A nanobody against a DUF695 protein from Mucilaginibacter

How do you grip a surface made mostly of loops, where acidic side chains, aromatic rings and exposed backbone lie side by side? Charges and polar groups need partners to replace the water they lose, while rings need something to lie against. That is the problem posed by our target, a DUF695 domain-containing protein from Mucilaginibacter. The structures and binding effects we discuss may be plausible, but all are computed and none is measured.

Here is the target: MDKRDNLLNKIKACGFPEKEVFVSVAEFFDGNDDDGSIGCNIFPDPPSLNEFRDTLETITKDSRTDIIYVRIADIEDGDWFYTDTVYIAGDYTLEEIEEKFAPLKPDEVYKGLIYSKPSNIPSLKDGSIGYSVWWD

And here is our starting binder, a nanobody: EVQLVESGGGLVQAGESLRLSCAASGSRVLLLGVGWYRQPPGKQREGVAAIKRRGHENYAESVKGRFAISKANAKNTVYLQMNSLRPEDTAVYYCKVHGGRKHYWGQGTQVTVSS

Predicted structure:
């Protein structure tokens, strides 16, 4: 079973679309060659899929990062699953999140989780602050 | 469900202005991101201007300062004001609406700018 089928099975088992489903950065990008899966509406041209992958992987490894997850927004309109939101929590201010994500050109950065909390997101460490990074 | 019809194209001389309209039908189309794209003769379609759901405007460098995008929510219409037109602006102009990965395109309107 290929990487896409495995992730799809996980997404459905977690209750998509009735429940919000978040996946790890690794799960979202492993086997993903679909440039339209993230940031596809950035004008005039989105960063490449590799730029998204590399930047998010670097942020994942940062010692200040507590958790980072990719929200599944849609599963049927392309070769890969679509996301419009990265949820990140850690020892960051809003301004620091804005700076770290600036190369990926998000449209909004919100303090907190702006969706119903999925059951698979762990509790935050003490002092960790969550942010929702959103693309239109 | 979403249908887009561009109008306002035509033949104009360099330096003149033209206002394109994109009439939208269907549900809440102006709650989405909207953009104008153009296809010059023999070239690939390229982005011209966009206005995001939250109102942020973006422009291609070649049109910045000359073109302005706007929405009229009450009329379910998006506009592109094109000032100081140049022959290189000659193209078929398309409006586009997006919601996530779903993209809706109009059929296009021809703009021809003569010297």
């Amino acid at each position: 079973m290929d990487k896409r089928d495995n992730l799809l099975n996980k997404i459905k088992a977690c209750g998509f679309p009735e429940k919000e489903v978040f996946v790890s950065v690794a799960e979202f990008f492993d086997g993903n060659d679909d440039d339209g899966s993230i940031g596809c509406n950035i004008f005039p041209d989105p960063p490449s899929l590799n730029e998204f992958r590399d930047t998010l992987e670097t942020i994942t490894k940062d010692s200040r990062t507590d958790i980072i997850y990719v929200r599944i927004a849609d599963i049927e309109d392309g070769d890969w699953f679509y996301t419009d939101t990265v949820y990140i929590a850690g020892d960051y201010t809003l301004e620091e999140i804005e700076e770290k994500f600036a190369p990926l050109k998000p449209d909004e950065v919100y303090k907190g989780l702006i969706y119903s909390k999925p059951s698979n997101i762990p509790s935050l460490k003490d002092g960790s602050i969550g942010y929702s990074v959103w693309w239109d | 469900e979403v249908q887009l019809v561009e109008s306002g194209g035509g033949l104009v001389q360099a330096g003149e202005s033209l206002r394109l309209s994109c009439a939208a039908s269907g549900s809440r189309v102006l709650l989405l991101g909207v953009g104008w794209y153009r296809q010059p003769p023999g070239k690939q379609r390229e982005g011209v201007a966009a206005i995001k759901r939250r109102g942020h405007e973006n422009y291609a460098e070649s049109v910045k300062g000359r073109f302005a995008i706007s929405k009229a929510n009450a009329k379910n219409t998006v506009y592109l004001q094109m000032n100081s037109l140049r022959p290189e602006d000659t193209a078929v102009y398309y409006c586009k609406v997006h919601g996530g990965r779903k993209h809706y395109w109009g059929q296009g309107t021809q703009v021809t700018v003569s010297s």

Numbering runs sequentially along each chain, without an antibody scheme. Every mutation is in the binder, and each mutant is built on and compared with the reference, meaning the best design so far.

We begin with p.Asn58Leu in CDR2, where the asparagine rests against the target's Phe43. Predicted affinity rises, and this mutant becomes the reference. Leucine lies against the same ring, and the binder's Arg101 gains a hydrogen bond to the backbone of the target's Asp77. A hydrocarbon probably suits that ring better than a small polar amide.

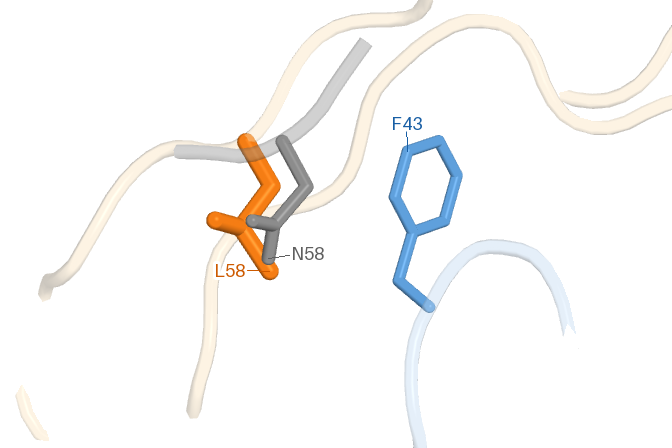
Here is p.Asn58Leu beside the target's Phe43, with the old side chain gray, the new one orange and target residues blue, as in every close-up. In every panel, a dashed line is a polar contact in that particular model; the text follows the consensus of the predictions, so the two can differ.

Now take p.Arg101Lys in CDR3. The arginine forms a salt bridge with the target's Asp34, hydrogen-bonds to the backbone of Asp77 and Trp80, and touches Gly36, Asp77 and Tyr82. Relative to the reference, the mutant is predicted to bind worse, so arginine stays. No reliable pose emerges. Lysine preserves the charge, but presumably cannot reach as many partners as the broad guanidinium group.

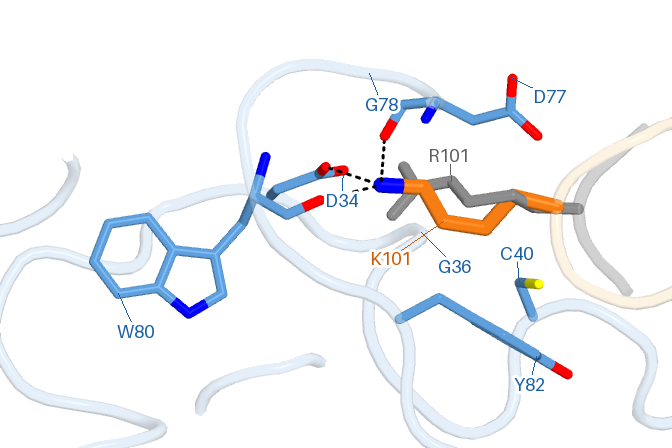
This is p.Arg101Lys among target residues including Asp34, Asp77, Trp80 and Tyr82.

The next mutant combines p.Tyr59Arg, p.Gly100Ile and p.Arg101Tyr. In CDR2, Tyr59 grazes the target's Phe43; in CDR3, Gly100 makes a backbone hydrogen bond to the target's Asn41, and Arg101 holds the network we just saw. The prediction places this mutant far below the reference, and we keep none of it. Its pose is uncertain. Losing the arginine is a plausible cause, but we cannot separate the three mutations.

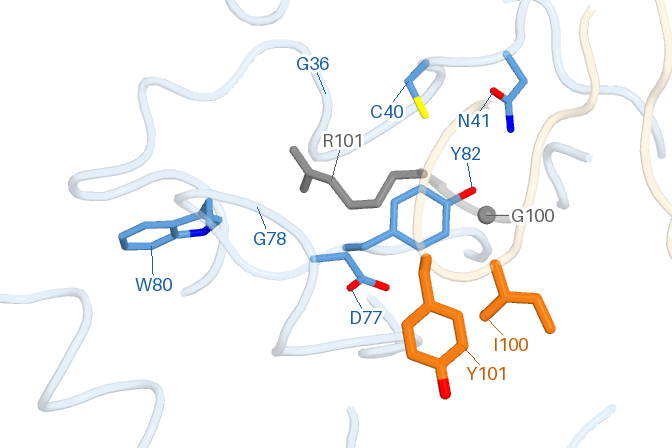
Laid onto the earlier pose, p.Arg101Tyr and p.Gly100Ile appear near the target's Asn41, Asp77, Trp80 and Tyr82.

Also in CDR3, p.His98Phe replaces a histidine that sits against the target's Asn41. Next to the reference, this mutant is expected to bind better, and we adopt it. Phenylalanine keeps that contact, and the binder's framework Tyr37 now meets the target's Phe43. A larger, less polar ring may seat this part of the interface more snugly.

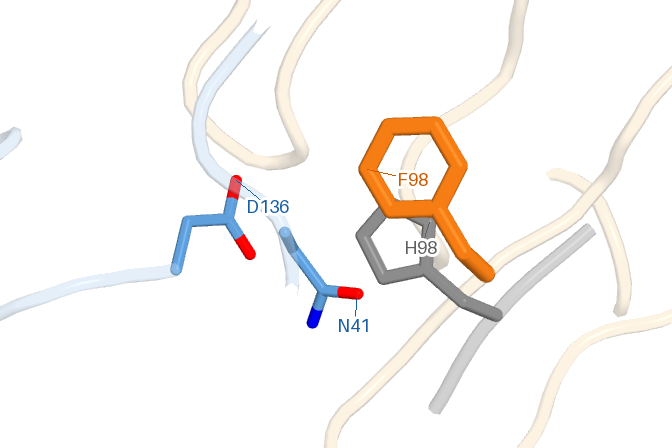
We see p.His98Phe with the target's Asn41 and Asp136.

With p.Gly100Ser, we add a small hydroxyl side chain where the binder's backbone bonds to the target's Asn41. Predicted affinity falls, and glycine stays. Serine only brushes Asn41, and the binder's Arg101 loses a hydrogen bond to the backbone of the target's Gly36. Fresh contacts from Arg101 and Lys102 to the target's Gly78 and Asp77 do not compensate. Serine seems to shift the loop while offering little in return.

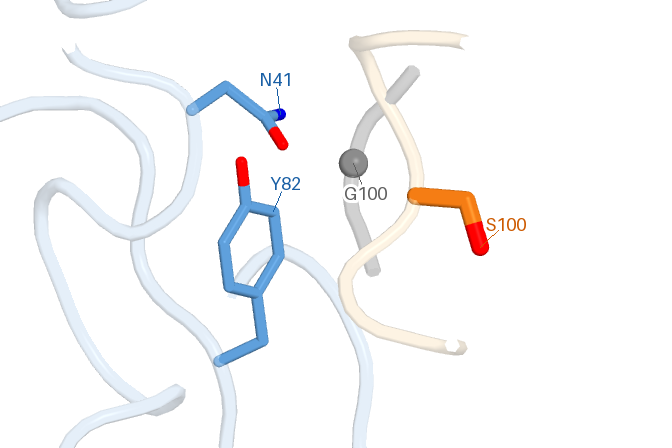
Here p.Gly100Ser is drawn with the target's Asn41 and Tyr82.

Further along CDR3, p.His103Glu replaces a histidine that hydrogen-bonds to the target's Asn41. This mutant is predicted to bind less well than the reference, and we set it aside. Glutamate finds no lasting partner, although the binder's Arg54 gains contact with the target's Glu108. The likely costs are the lost bond and a negative charge brought toward an acidic surface.

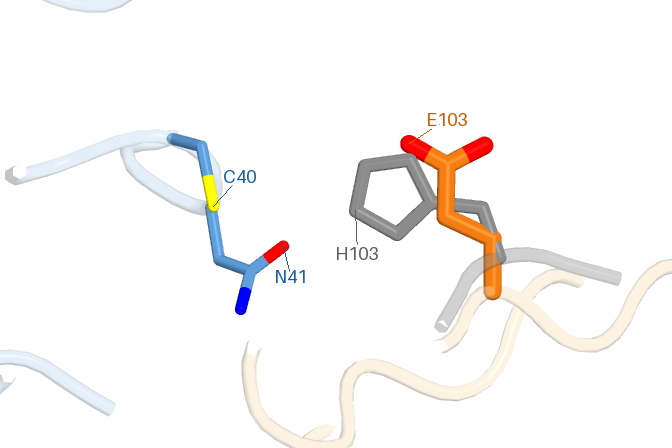
This view shows p.His103Glu with the target's Cys40 and Asn41.

Consider p.Gly99His, at a CDR3 glycine that scarcely reaches the target's Asn41. The calculation puts it far below the reference, which stands. There is no dependable pose to inspect, and so faint an original contact explains little. Perhaps the loop needs glycine's flexibility, or lacks room for a ring.

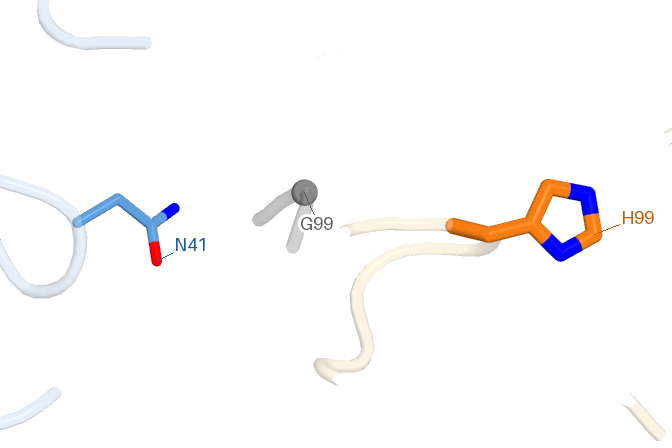
Superimposed on the earlier pose, p.Gly99His appears beside the target's Asn41.

We return to Gly100, with its backbone bond to the target's Asn41, for p.Gly100Val. The mutant is predicted to bind better than the reference and takes its place. Valine keeps the bond and adds packing against the target's Tyr82. The binder's Gly99 and His103 gain hydrogen bonds to Asn41 and the Cys40 backbone, respectively, while Arg101 loses its packing against Gly36. Valine plausibly gives the tyrosine ring a nonpolar partner that neither glycine nor serine provides.

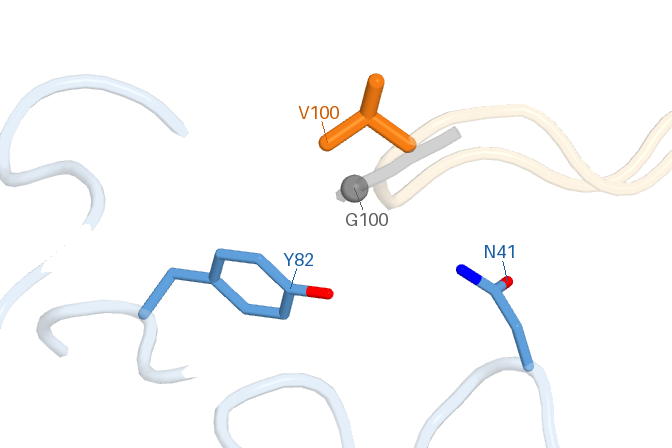
Here is p.Gly100Val with the target's Asn41 and Tyr82.

Back in CDR2, p.Leu58Arg replaces the leucine lying against the target's Phe43. Predicted affinity roughly matches the reference, so leucine remains. Arginine still covers the ring and adds a salt bridge to the target's Asp107. Its long stem may stand in for leucine, while the cost of stripping water from the charges offsets the new bridge.

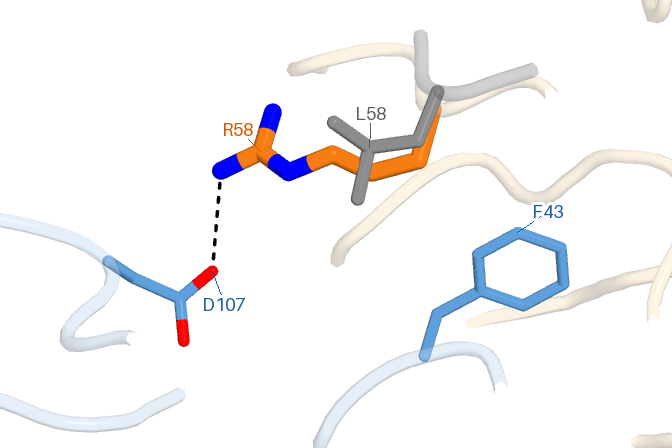
We see p.Leu58Arg with the target's Phe43 and Asp107.

Next comes p.Lys52Tyr in CDR2. The lysine forms a salt bridge with the target's Asp107, hydrogen-bonds to the Asn41 backbone and touches Asp136. Relative to the reference, this mutant is expected to bind far worse, and lysine stays. The model cannot place it with confidence. A bulky, neutral ring is presumably a poor substitute for a slender cation between two carboxylates.

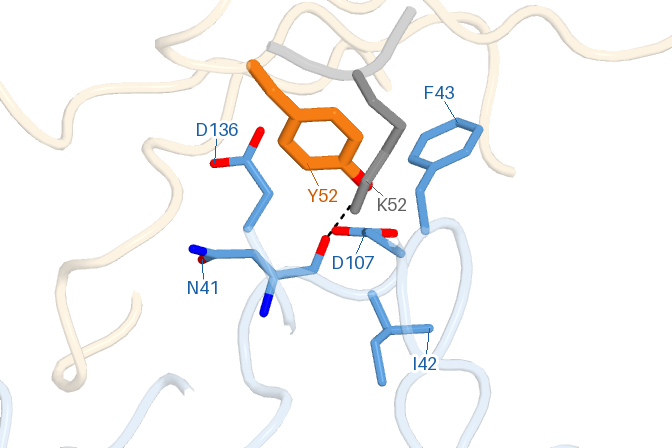
This is p.Lys52Tyr among target residues including Asn41, Asp107 and Asp136.

Nearby, p.His56Arg changes a histidine that only skims the target's Glu108. The prediction ranks it above the reference, and we carry it forward. Arginine forms a salt bridge with the target's Asp107, probably thanks to its reach and dependable charge. Position 58 offered the same bridge without benefit, but here there is hardly any existing contact to trade away.

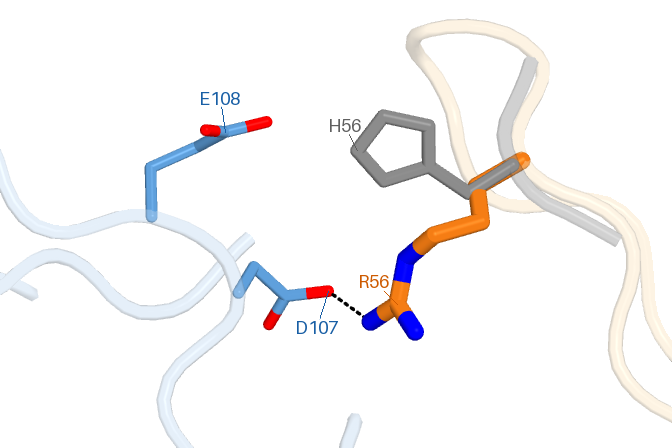
Here p.His56Arg is shown with the target's Asp107 and Glu108.

Now p.Arg101Thr shortens the residue that bridges to the target's Asp34, bonds to the backbone of Gly36, Asp77 and Trp80, and touches Tyr82. Next to the reference, it is expected to bind far worse, and we retain arginine. Threonine bonds to the backbone of Asp77 and Gly78 and still touches Tyr82, but the salt bridge is gone. The binder's Val100 and His103 also lose their bonds to the target's Asn41, though Arg54 gains one to Asp136. Taken with the lysine result, this suggests the site needs arginine's shape as well as its charge.

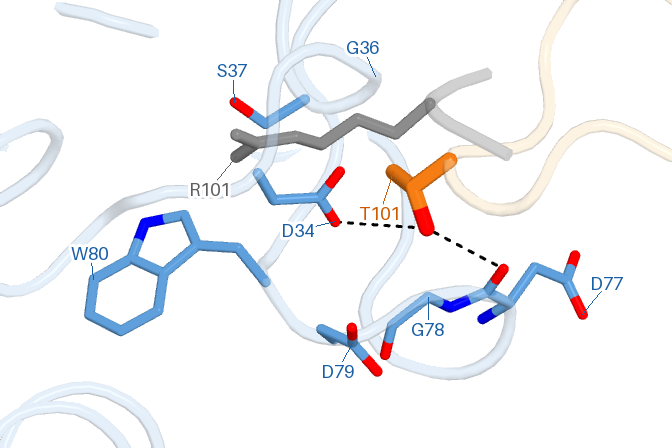
With the old binder laid onto the new pose, p.Arg101Thr appears near the target's Asp34, Asp77, Gly78 and Trp80.

In CDR2, p.Arg54Leu replaces an arginine that hydrogen-bonds to the target's Tyr110 and leans on Trp134. Predicted affinity is about level with the reference, which we keep. Leucine preserves the tryptophan contact and gives up the hydrogen bond, so that bond may be worth little.

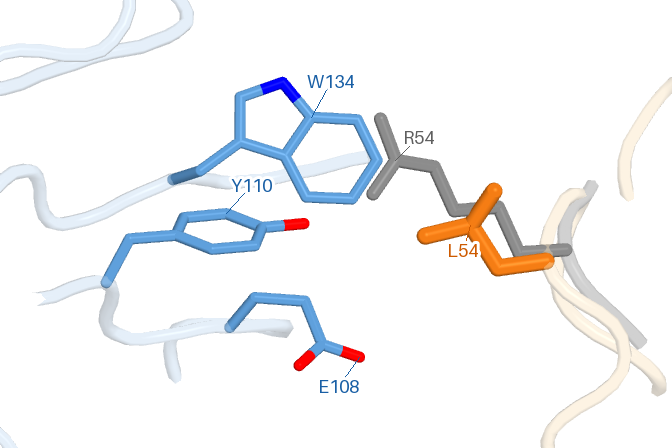
This view shows p.Arg54Leu with the target's Glu108, Tyr110 and Trp134.

With p.Phe98Leu, we remove the ring resting on the target's Asn41. The mutant is predicted to bind far worse than the reference, so phenylalanine remains. Leucine hardly reaches Asn41, the binder's His103 loses its bonds to Cys40 and Asn41, and Arg53 loses its packing against the target's Asp136. Being nonpolar seems insufficient here; a broad, flat ring may support the neighboring contacts.

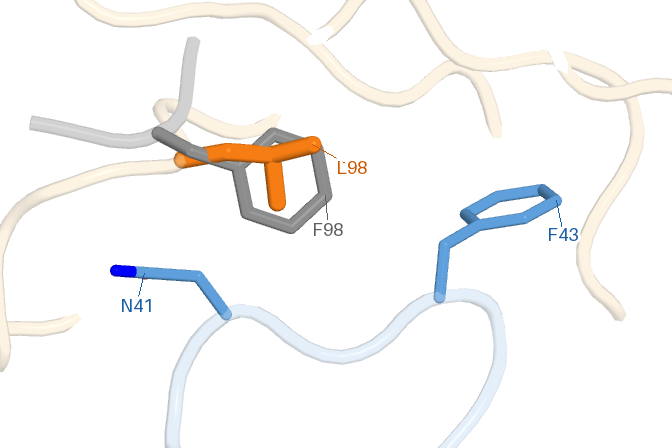
We see p.Phe98Leu with the target's Asn41 and Phe43.

Another mutant combines p.Leu31Gly, p.Gly33Pro and p.Arg53Ser. Leu31 and Gly33, in CDR1, have no persistent target contact, while Arg53, in CDR2, meets the target's Asp136 through packing, a salt bridge and a backbone hydrogen bond. The calculation places this mutant above the reference, and we keep all three mutations. Gly31 remains out of contact, Pro33 rests against Asp136, and Ser53 retains the backbone bond while trading the salt bridge for another hydrogen bond. The binder's Val100 loses its bond to the target's Asn41. Proline may stiffen CDR1 and serine may fit Asp136 compactly, but we cannot credit any one mutation.

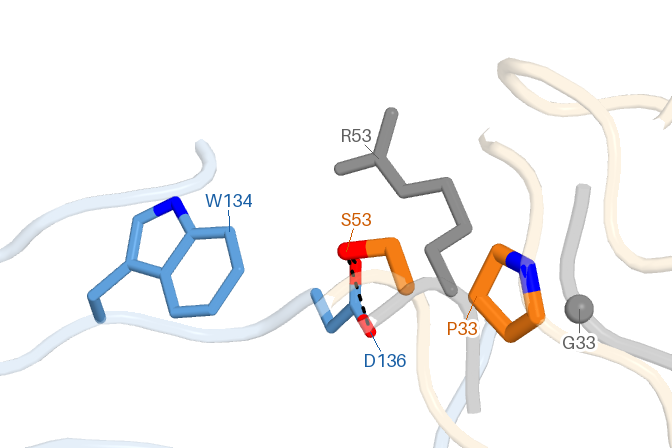
Here are p.Arg53Ser and p.Gly33Pro with the target's Trp134 and Asp136.

Take p.Arg54Thr, again at the arginine that bonds to the target's Tyr110 and touches Trp134. The mutant is predicted to bind about as well as the reference, and arginine stays. Like leucine, threonine keeps only the tryptophan contact, suggesting that modest packing is enough here.

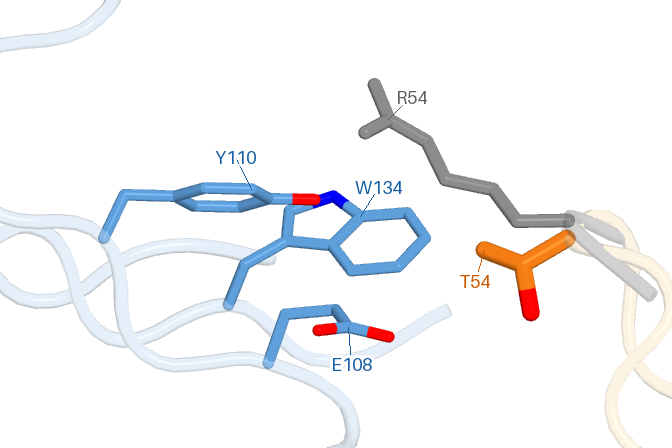
This is p.Arg54Thr with the target's Glu108, Tyr110 and Trp134.

Our best design therefore carries p.Leu31Gly, p.Gly33Pro, p.Arg53Ser, p.His56Arg, p.Asn58Leu, p.His98Phe and p.Gly100Val. It is predicted to bind far better than the starting nanobody, with a confidently modelled interface.

Its sequence is: EVQLVESGGGLVQAGESLRLSCAASGSRVLGLPVGWYRQPPGKQREGVAAIKSRGRELYAESVKGRFAISKANAKNTVYLQMNSLRPEDTAVYYCKVFGVRKHYWGQGTQVTVSS

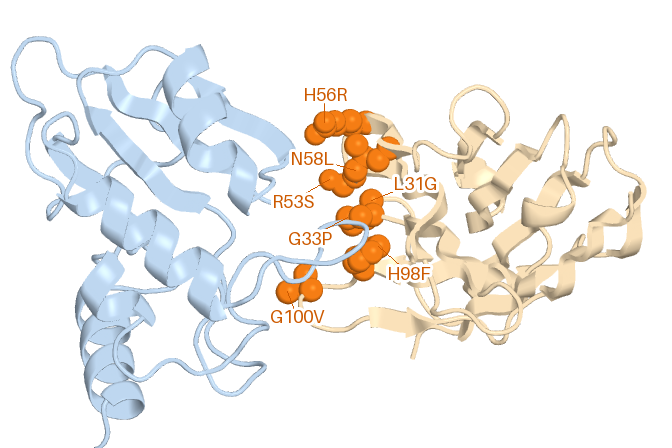
The whole final complex has the target in pale blue, the binder in pale orange, and side chains that differ from the start as orange spheres.

So what does this target want? The predictions favor two specific cations on the binder: Arg101 for the target's Asp34 and nearby backbone, and Lys52 for Asp107. Around the target's Asn41, they favor an aromatic ring at binder position 98, glycine at 99 and a hydrogen-bonding histidine at 103. The target's rings favor nonpolar contact, with Val100 against Tyr82, and Leu58, helped by Tyr37 and Ala50, against Phe43.

At the target's Asp136, the binder's Pro33 and Ser53 are favored as part of a set with Gly31. Arginine is favored at 56, although its salt bridge is not among the final model's contacts. Position 54 accepts each side chain tried, all touching the target's Trp134. The predictions warn against replacing Arg101, even with lysine, and against rings at 52 or 99, leucine at 98, serine at 100 and an acid at 103.